Researcher: The target is a GNAT family acetyltransferase from Pseudomonadota: MLGLPAIRLATPADAQAIAALSRDAIERGLHWRYTPARILAAIRSRTTNVAVAHGTGALHAFAIMDYGDTTAHLVLLGVQTTQRRRGLGARLLTWLEDAARIAGIERVDVECRADNPGAIAFYRRCGYRVQGVFPHYYEGRIDAVRLAKTLLQDAPDRDQM

The starting design is a 63-residue minibinder: MRIEMKDGEITIDGIEPESKLPRRKAFVEANGYEVIEVKRKKVIVDGEEKTRFIIKARPKKKR

Co-folded model of the target and the binder:
Amino acid sequence: MLGLPAIRLATPADAQAIAALSRDAIERGLHWRYTPARILAAIRSRTTNVAVAHGTGALHAFAIMDYGDTTAHLVLLGVQTTQRRRGLGARLLTWLEDAARIAGIERVDVECRADNPGAIAFYRRCGYRVQGVFPHYYEGRIDAVRLAKTLLQDAPDRDQM
Amino acid sequence: MRIEMKDGEITIDGIEPESKLPRRKAFVEANGYEVIEVKRKKVIVDGEEKTRFIIKARPKKKR
Repeated sequence: MLGLPAIRLATPADAQAIAALSRDAIERGLHWRYTPARILAAIRSRTTNVAVAHGTGALHAFAIMDYGDTTAHLVLLGVQTTQRRRGLGARLLTWLEDAARIAGIERVDVECRADNPGAIAFYRRCGYRVQGVFPHYYEGRIDAVRLAKTLLQDAPDRDQM
Repeated sequence: MRIEMKDGEITIDGIEPESKLPRRKAFVEANGYEVIEVKRKKVIVDGEEKTRFIIKARPKKKR
């Protein structure tokens, strides 16, 4: 059986491919914000996971999650056009959510373009609920839909002195 | 913090006040993982003493 691509944290060597995928799949019609330098900074950040799914010799998907104390923010999730509808986005998201949950993160927030009903439907299928709309969020002209997911866990008592 | 999952193990690498480290470990254990290693080093962040920590944990053995 052909296996699905392995998921791992990105290394600096992945930065160019990630930036190109972001430009071509996520940022189409917008200014390119996630350049190689910005991706490299995220890979090196102590508050950010950049995860990748690689096929043989090629980047198939990536995600960037930024961690706070008890909440996380999914900054980007991108899948190569030729690799869509194979569950890679959901696998990456689950991988990052599981890591976040185990480490004590209680909620994940994400924004996506309001004019992208496919992305909204995807996040809803992954258990995210619409929280609201941010008018003119992208470049002052495209609304964002904010979604959030509560990560279920059996948290201990908080005061352990 | 950064979190890596590899070969069934989880590694958490972060900086927080040392007083919060027991809570972080407790979350990991409550979520079904056994902490197998904790490394720590005092660091100064913005003039305040904090702890850089690395927690390694593996799934708890089923009975």

Where do they meet?

Modeller: The structures and the effect of every edit are inferred from computed predictions, not measured. The binder's first strand makes backbone hydrogen bonds with target R46 and N49, while its I3 and M5 rest on a largely nonpolar patch formed by target Y67, W95, A99, I102 and A103. The binder's helix lies by the end of the target helix bearing R101 to A103, and forms salt bridges with D69 in a target loop.

Researcher: What does R2K/A30K do to the starting design?

Modeller: It ranks better and becomes the parent sequence, the basis for further edits. On the first strand, K2 keeps arginine's backbone bond with target R46 and adds hydrogen bonds to the backbone of I43, S45 and T48. Binder helix position 30 only grazes the target either way. K2 looks the likelier contributor, though the edits come together.

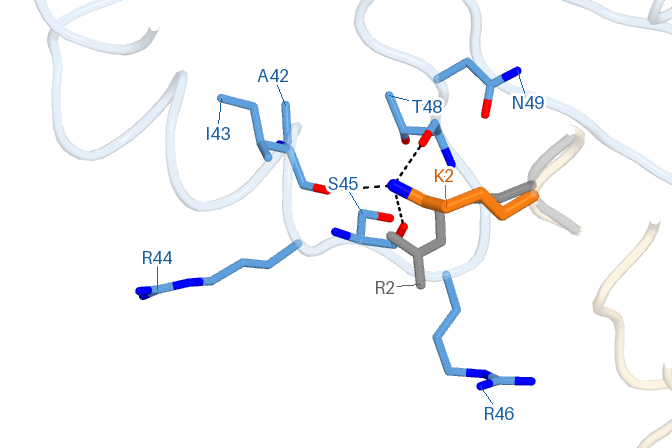
R2K near target I43, S45, R46 and T48, with the old side chain gray, the new one orange and target residues blue. These views use one predicted model apiece and draw its polar contacts as dashes; the description keeps to bonds found in a majority of the models.

Researcher: How about I10V/A26S?

Modeller: The ranking is about level, so the parent sequence stays. On the second strand, the smaller valine still meets target I102. Binder helix position 26 has no lasting contact as either residue, and a new contact between binder F27 and target A103 brings no evident benefit.

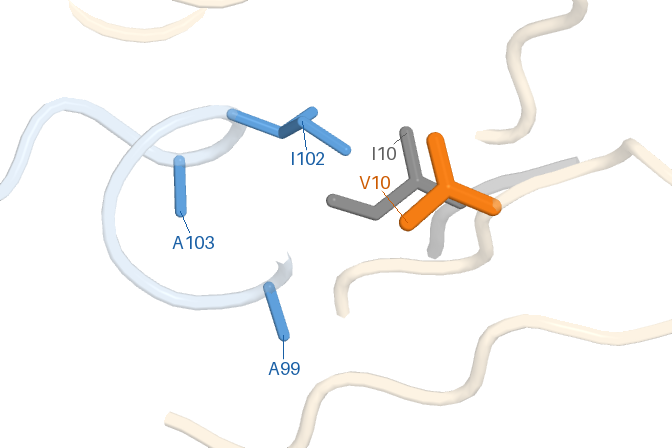
I10V beside target A99, I102 and A103.

Researcher: And K2R/R24L?

Modeller: This candidate ranks far worse and is dropped. It cannot be placed reliably on the target, so its contacts are unknown. In the parent sequence, R24 on the binder helix bonds to the backbone of target D69 and A103 and pairs with D69's charge, which a leucine side chain cannot do. Since the starting design accommodates R2, I suspect R24L more.

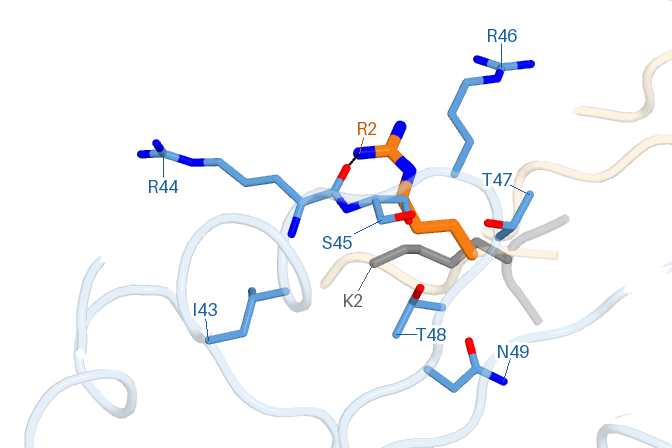
K2R with target I43, S45, R46 and T48.

Researcher: What happens with K2S alone?

Modeller: Predicted affinity is lower, so K2 stays. Serine preserves the backbone bond with target R46 but loses the bonds to I43, S45 and T48. It is probably too short to reach the backbone oxygens that lysine's amino group can serve.

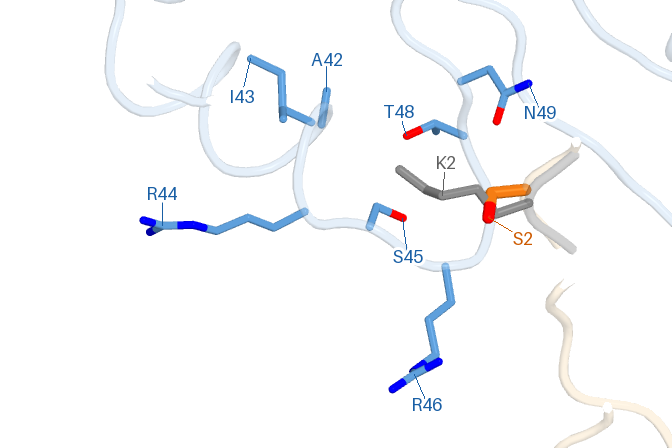
K2S beside target I43, S45, R46 and T48.

Researcher: What about E4D, on the same strand?

Modeller: The modelled interface improves, and D4 is carried forward. The side chain keeps its negative charge and shortens by one carbon. Both versions lie against target L9, so the contacts do not explain the gain.

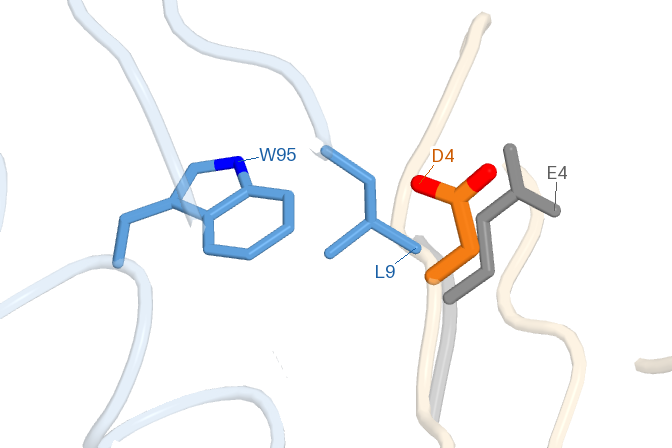
E4D next to target L9 and W95.

Researcher: How does F27S/R40Q fare?

Modeller: It ranks higher, and both edits join the parent sequence. On the binder helix, F27 leans on target G104, whereas S27 hydrogen-bonds to the backbone of R101, I102 and G104. A helix end exposes carbonyl groups, which plausibly suit a small hydroxyl better than an aromatic ring. Position 40, on the binder's third strand, has no persistent contact before or after, although its effect is not separated out.

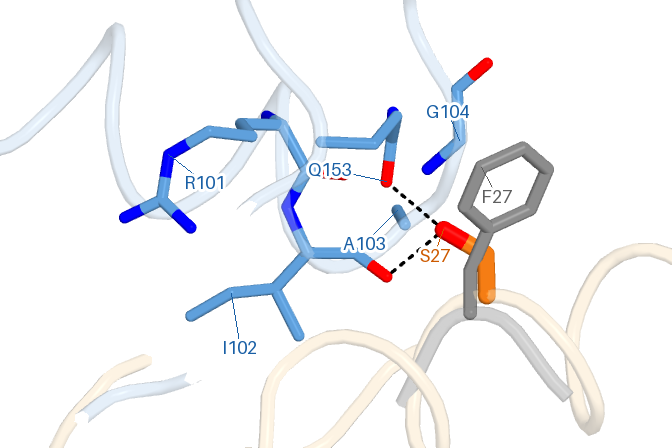
F27S by target R101, I102, A103 and G104.

Researcher: What comes of K20L/T51V/R52H?

Modeller: Predicted affinity is higher, and all three are kept. On the binder's fourth strand, H52 hydrogen-bonds to target R46, where R52 sets one positive charge against another. Relieving that repulsion may help, but no edit is isolated. Neighbouring position 51 stays off the interface. In the binder helix, L20 touches target D69 without lysine's salt bridge, R24 also loses its bridge to D69, and R23 gains one to target E106.

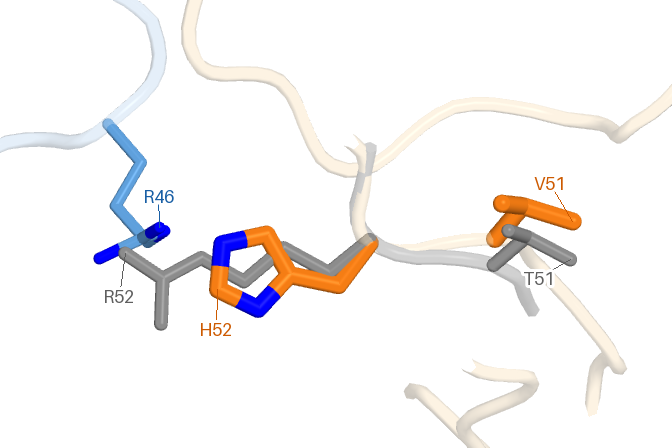
R52H and T51V with target R46.

Researcher: And M5L/L20K?

Modeller: There is little change in rank, and neither edit is kept. On the first strand, leucine covers target W95, D98 and A99 as methionine does. Binder K20 and R24 regain their salt bridges to target D69, which suggests those bridges add little here, unless the edits offset each other.

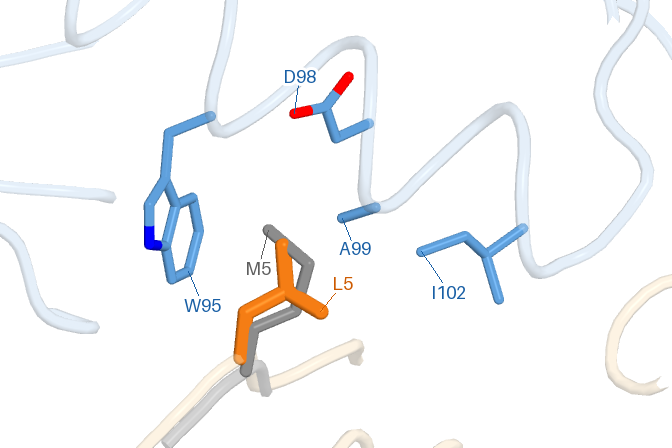
M5L against target W95, D98, A99 and I102.

Researcher: What does I3A/R23S/N31D do?

Modeller: The modelled interface deteriorates sharply, so the parent sequence stands. On the first strand, A3 keeps the backbone bond to target N49 but no longer reaches A103. In the binder helix, S23 gives up arginine's links to target G104 and E106, while D31 forms a salt bridge with target R101 but sits near the like charge of D154. Binder K2 also loses its backbone bond with target R46. Any of these could contribute.

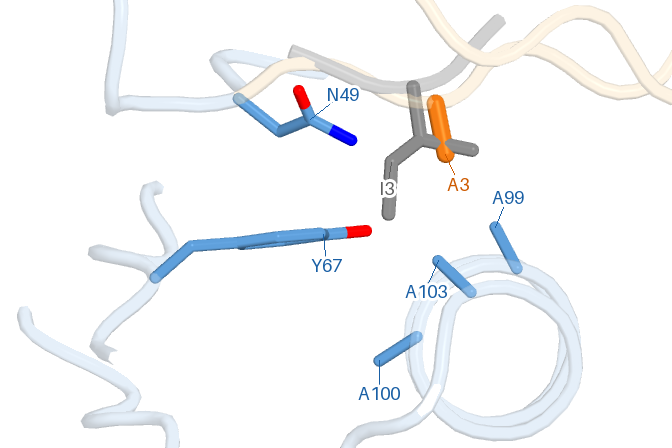
I3A among target N49, Y67, A99 and A103.

Researcher: Where does M5I/I15K/R23Q land?

Modeller: It ranks lower and is set aside. Binder I5 retains methionine's contacts. On the second strand, K15 brings a positive charge to target R46 in place of a neutral contact, and in the helix Q23 loses target G104 and E106. The repulsion and the lost bonds are both plausible causes.

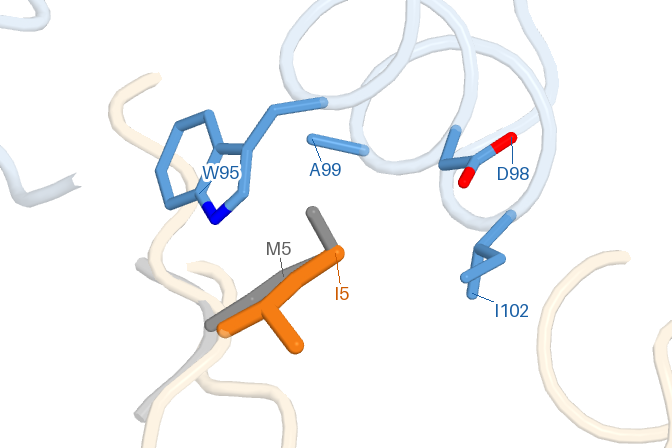
M5I beside target W95, D98, A99 and I102.

Researcher: What about R23Y/S27W/V28I, all in the binder helix?

Modeller: Predicted affinity is much lower, and none is adopted. Y23 replaces the salt bridge to target E106 with a hydrogen bond. W27 still bonds to the backbone of target R101, but not I102 or G104, and spreads onto D154 to P156. I28 touches target I102 without valine's backbone bond. The added bulk may disturb a close polar fit at the target's helix end.

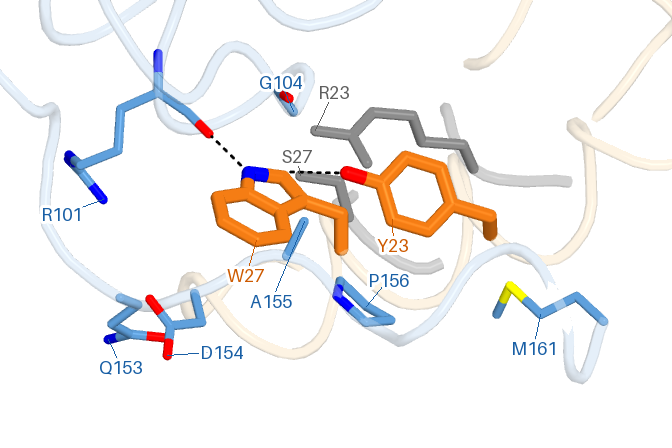
S27W and R23Y with target R101, G104, D154, A155, P156 and M161.

Researcher: And P22E?

Modeller: This candidate ranks better and becomes the parent sequence. Neither residue has a stable target contact, but binder R23 now rests on target T70, and binder R24 on target A103. Proline lacks a backbone amide hydrogen and restricts local geometry, so replacing it may let the binder helix settle differently.

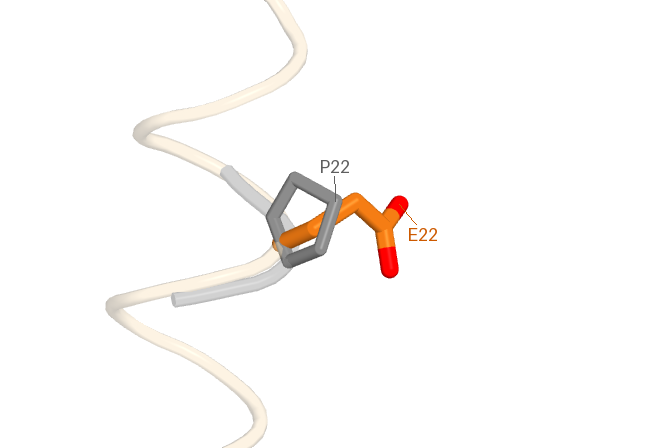
P22E, with no target residue near enough to be drawn.

Researcher: How does R24V compare?

Modeller: It ranks far lower, so R24 stays. Arginine hydrogen-bonds to the backbone of target D69 and A103, while valine only brushes I102 and A103. Binder M1 also leaves target Y67, A103 and I105. New links from binder M1 to target N49 and binder R23 to target D69 apparently do not compensate.

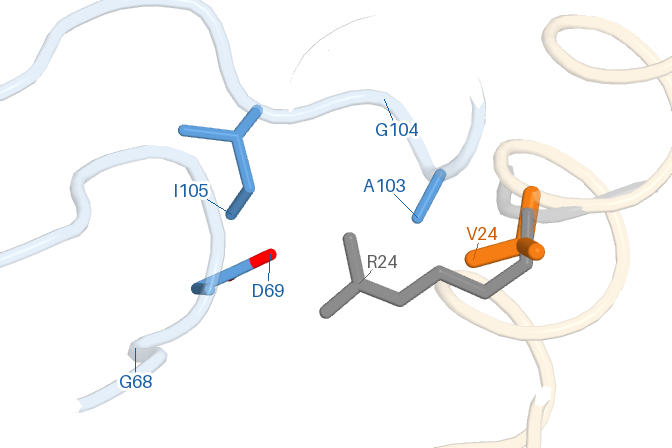
R24V near target G68, D69, A103 and I105.

Researcher: And a polar residue there, R24T?

Modeller: Predicted affinity is again far lower than for the parent sequence, which is retained. The contacts shift just as with valine, so a hydroxyl is no substitute. The position seems to need arginine's reach and hydrogen-bond donors to span the target's loop and helix end. That also fits the candidate containing R24L.

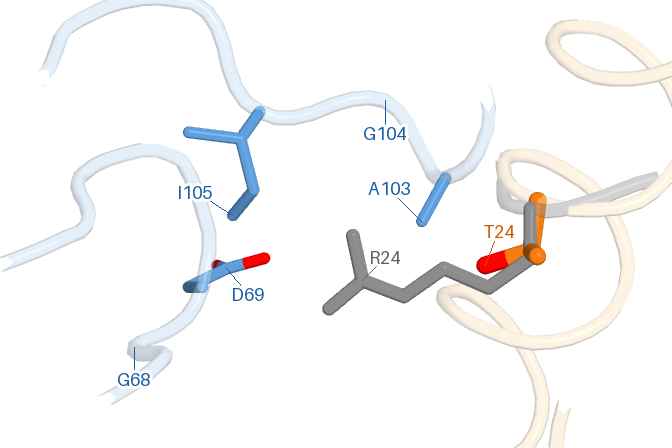
R24T near target G68, D69, A103 and I105.

Researcher: What does K30Q/N31E change?

Modeller: The ranking hardly moves, and the edits are not carried forward. In the binder helix, Q30 loses lysine's contact with target Q153. E31 exchanges asparagine's hydrogen bonds to target R101 for a salt bridge, still lying against R101 and I102. These changes may be minor or may cancel.

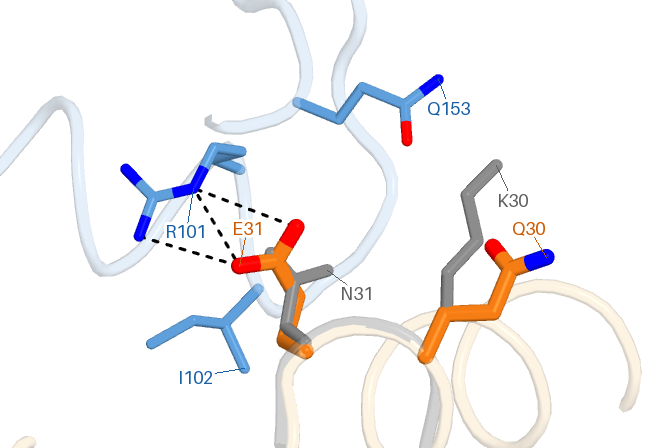
N31E and K30Q with target R101, I102 and Q153.

Researcher: How about I3L/D4E on the first strand?

Modeller: Predicted affinity is about the same, leaving the parent sequence in place. Leucine preserves the backbone bond to target N49 and the contacts with Y67, A99 and A103, and either acid meets target L9. Binder M5 trades target D98 for I102. Given the earlier result for E4D, leucine might be offsetting its reversal, but that is uncertain.

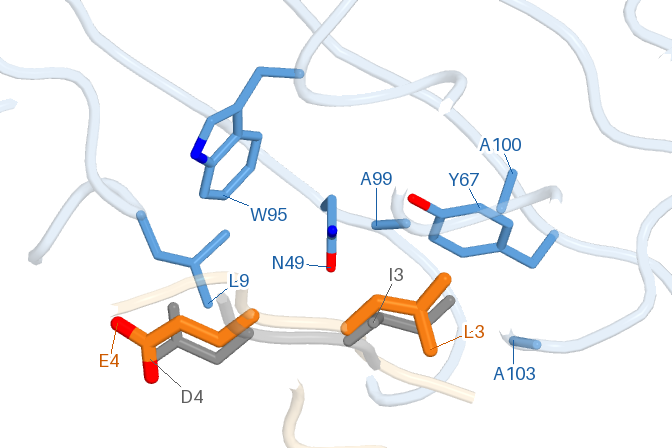
I3L and D4E with target L9, N49, Y67, A99 and A103.

Researcher: What is the result for I12W/N31Y?

Modeller: It ranks much worse and is discarded. On the second strand, I12 touches target A103, but W12 finds no regular partner, and binder I3 loses A103 too. In the helix, Y31 lies against target R101, I102 and P156 without asparagine's hydrogen bonds. Either ring could be a poor fit.

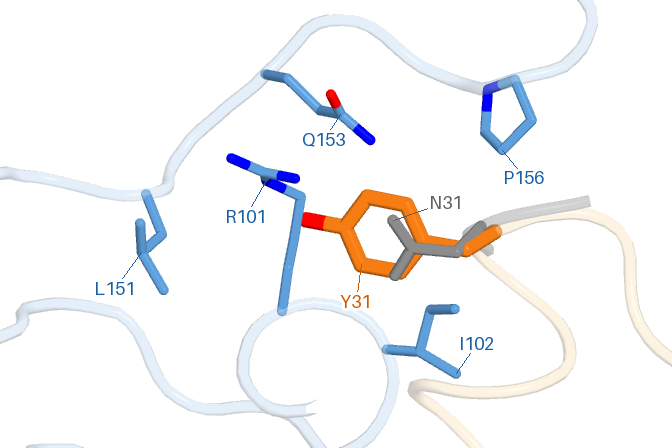
N31Y beside target R101, I102, Q153 and P156.

Researcher: And M5G?

Modeller: The modelled interface deteriorates greatly, so M5 stays. Methionine covers target W95, D98 and A99, whereas glycine scarcely reaches W95, and binder K2 loses target L9. Removing the side chain probably uncovers this face of the target helix and may also loosen the binder's first strand.

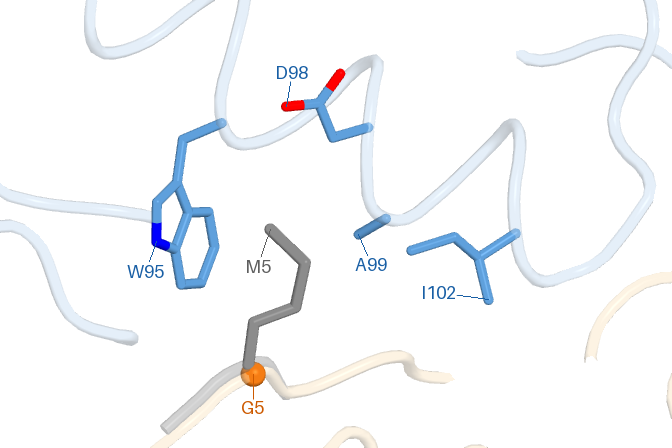
M5G by target W95, D98, A99 and I102.

Researcher: Which design is best overall?

Modeller: The one carrying R2K/E4D/K20L/P22E/F27S/A30K/R40Q/T51V/R52H. It ranks far better than the start, and its interface is predicted with confidence. Its sequence is: MKIDMKDGEITIDGIEPESLLERRKASVEKNGYEVIEVKQKKVIVDGEEKVHFIIKARPKKKR

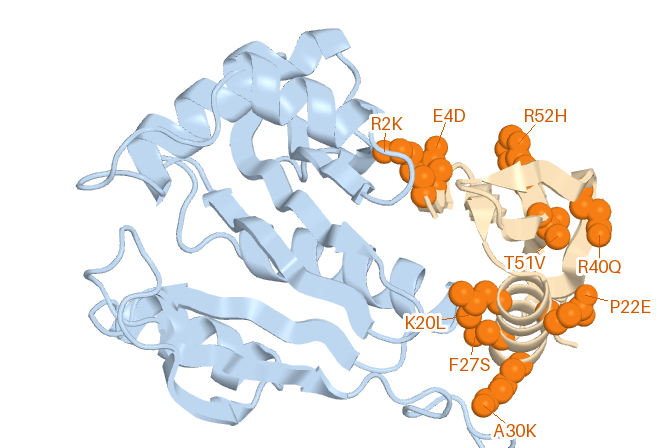
The whole final complex, with the target pale blue, the binder pale orange and side chains that differ from the start as orange spheres.

Researcher: What does this target want from a binder?

Modeller: The predictions favor a first strand that hydrogen-bonds through its backbone to target R46 and N49, with lysine at binder position 2 reaching the backbone of target I43, S45 and T48. Binder positions 3 and 5 suit substantial nonpolar side chains over target Y67 and the W95 to A103 helix, with leucine apparently tolerated at either. Aspartate is preferred at binder position 4 for unclear reasons, and glutamate over proline at 22, probably indirectly.

In the binder helix, they favor hydrogen-bond donors aimed at exposed target backbone. R24 has the clearest support. Combined edits also point to a small polar S27, to R23 pairing with target E106, and, on the fourth strand, to H52 beside target R46.

They argue against short side chains at binder positions 2 and 24 and against glycine at 5. With less certainty, because the edits come in groups, they also disfavor alanine at 3, large aromatic rings at 12, 27 or 31, and positive side chains at 15 or 52 facing target R46.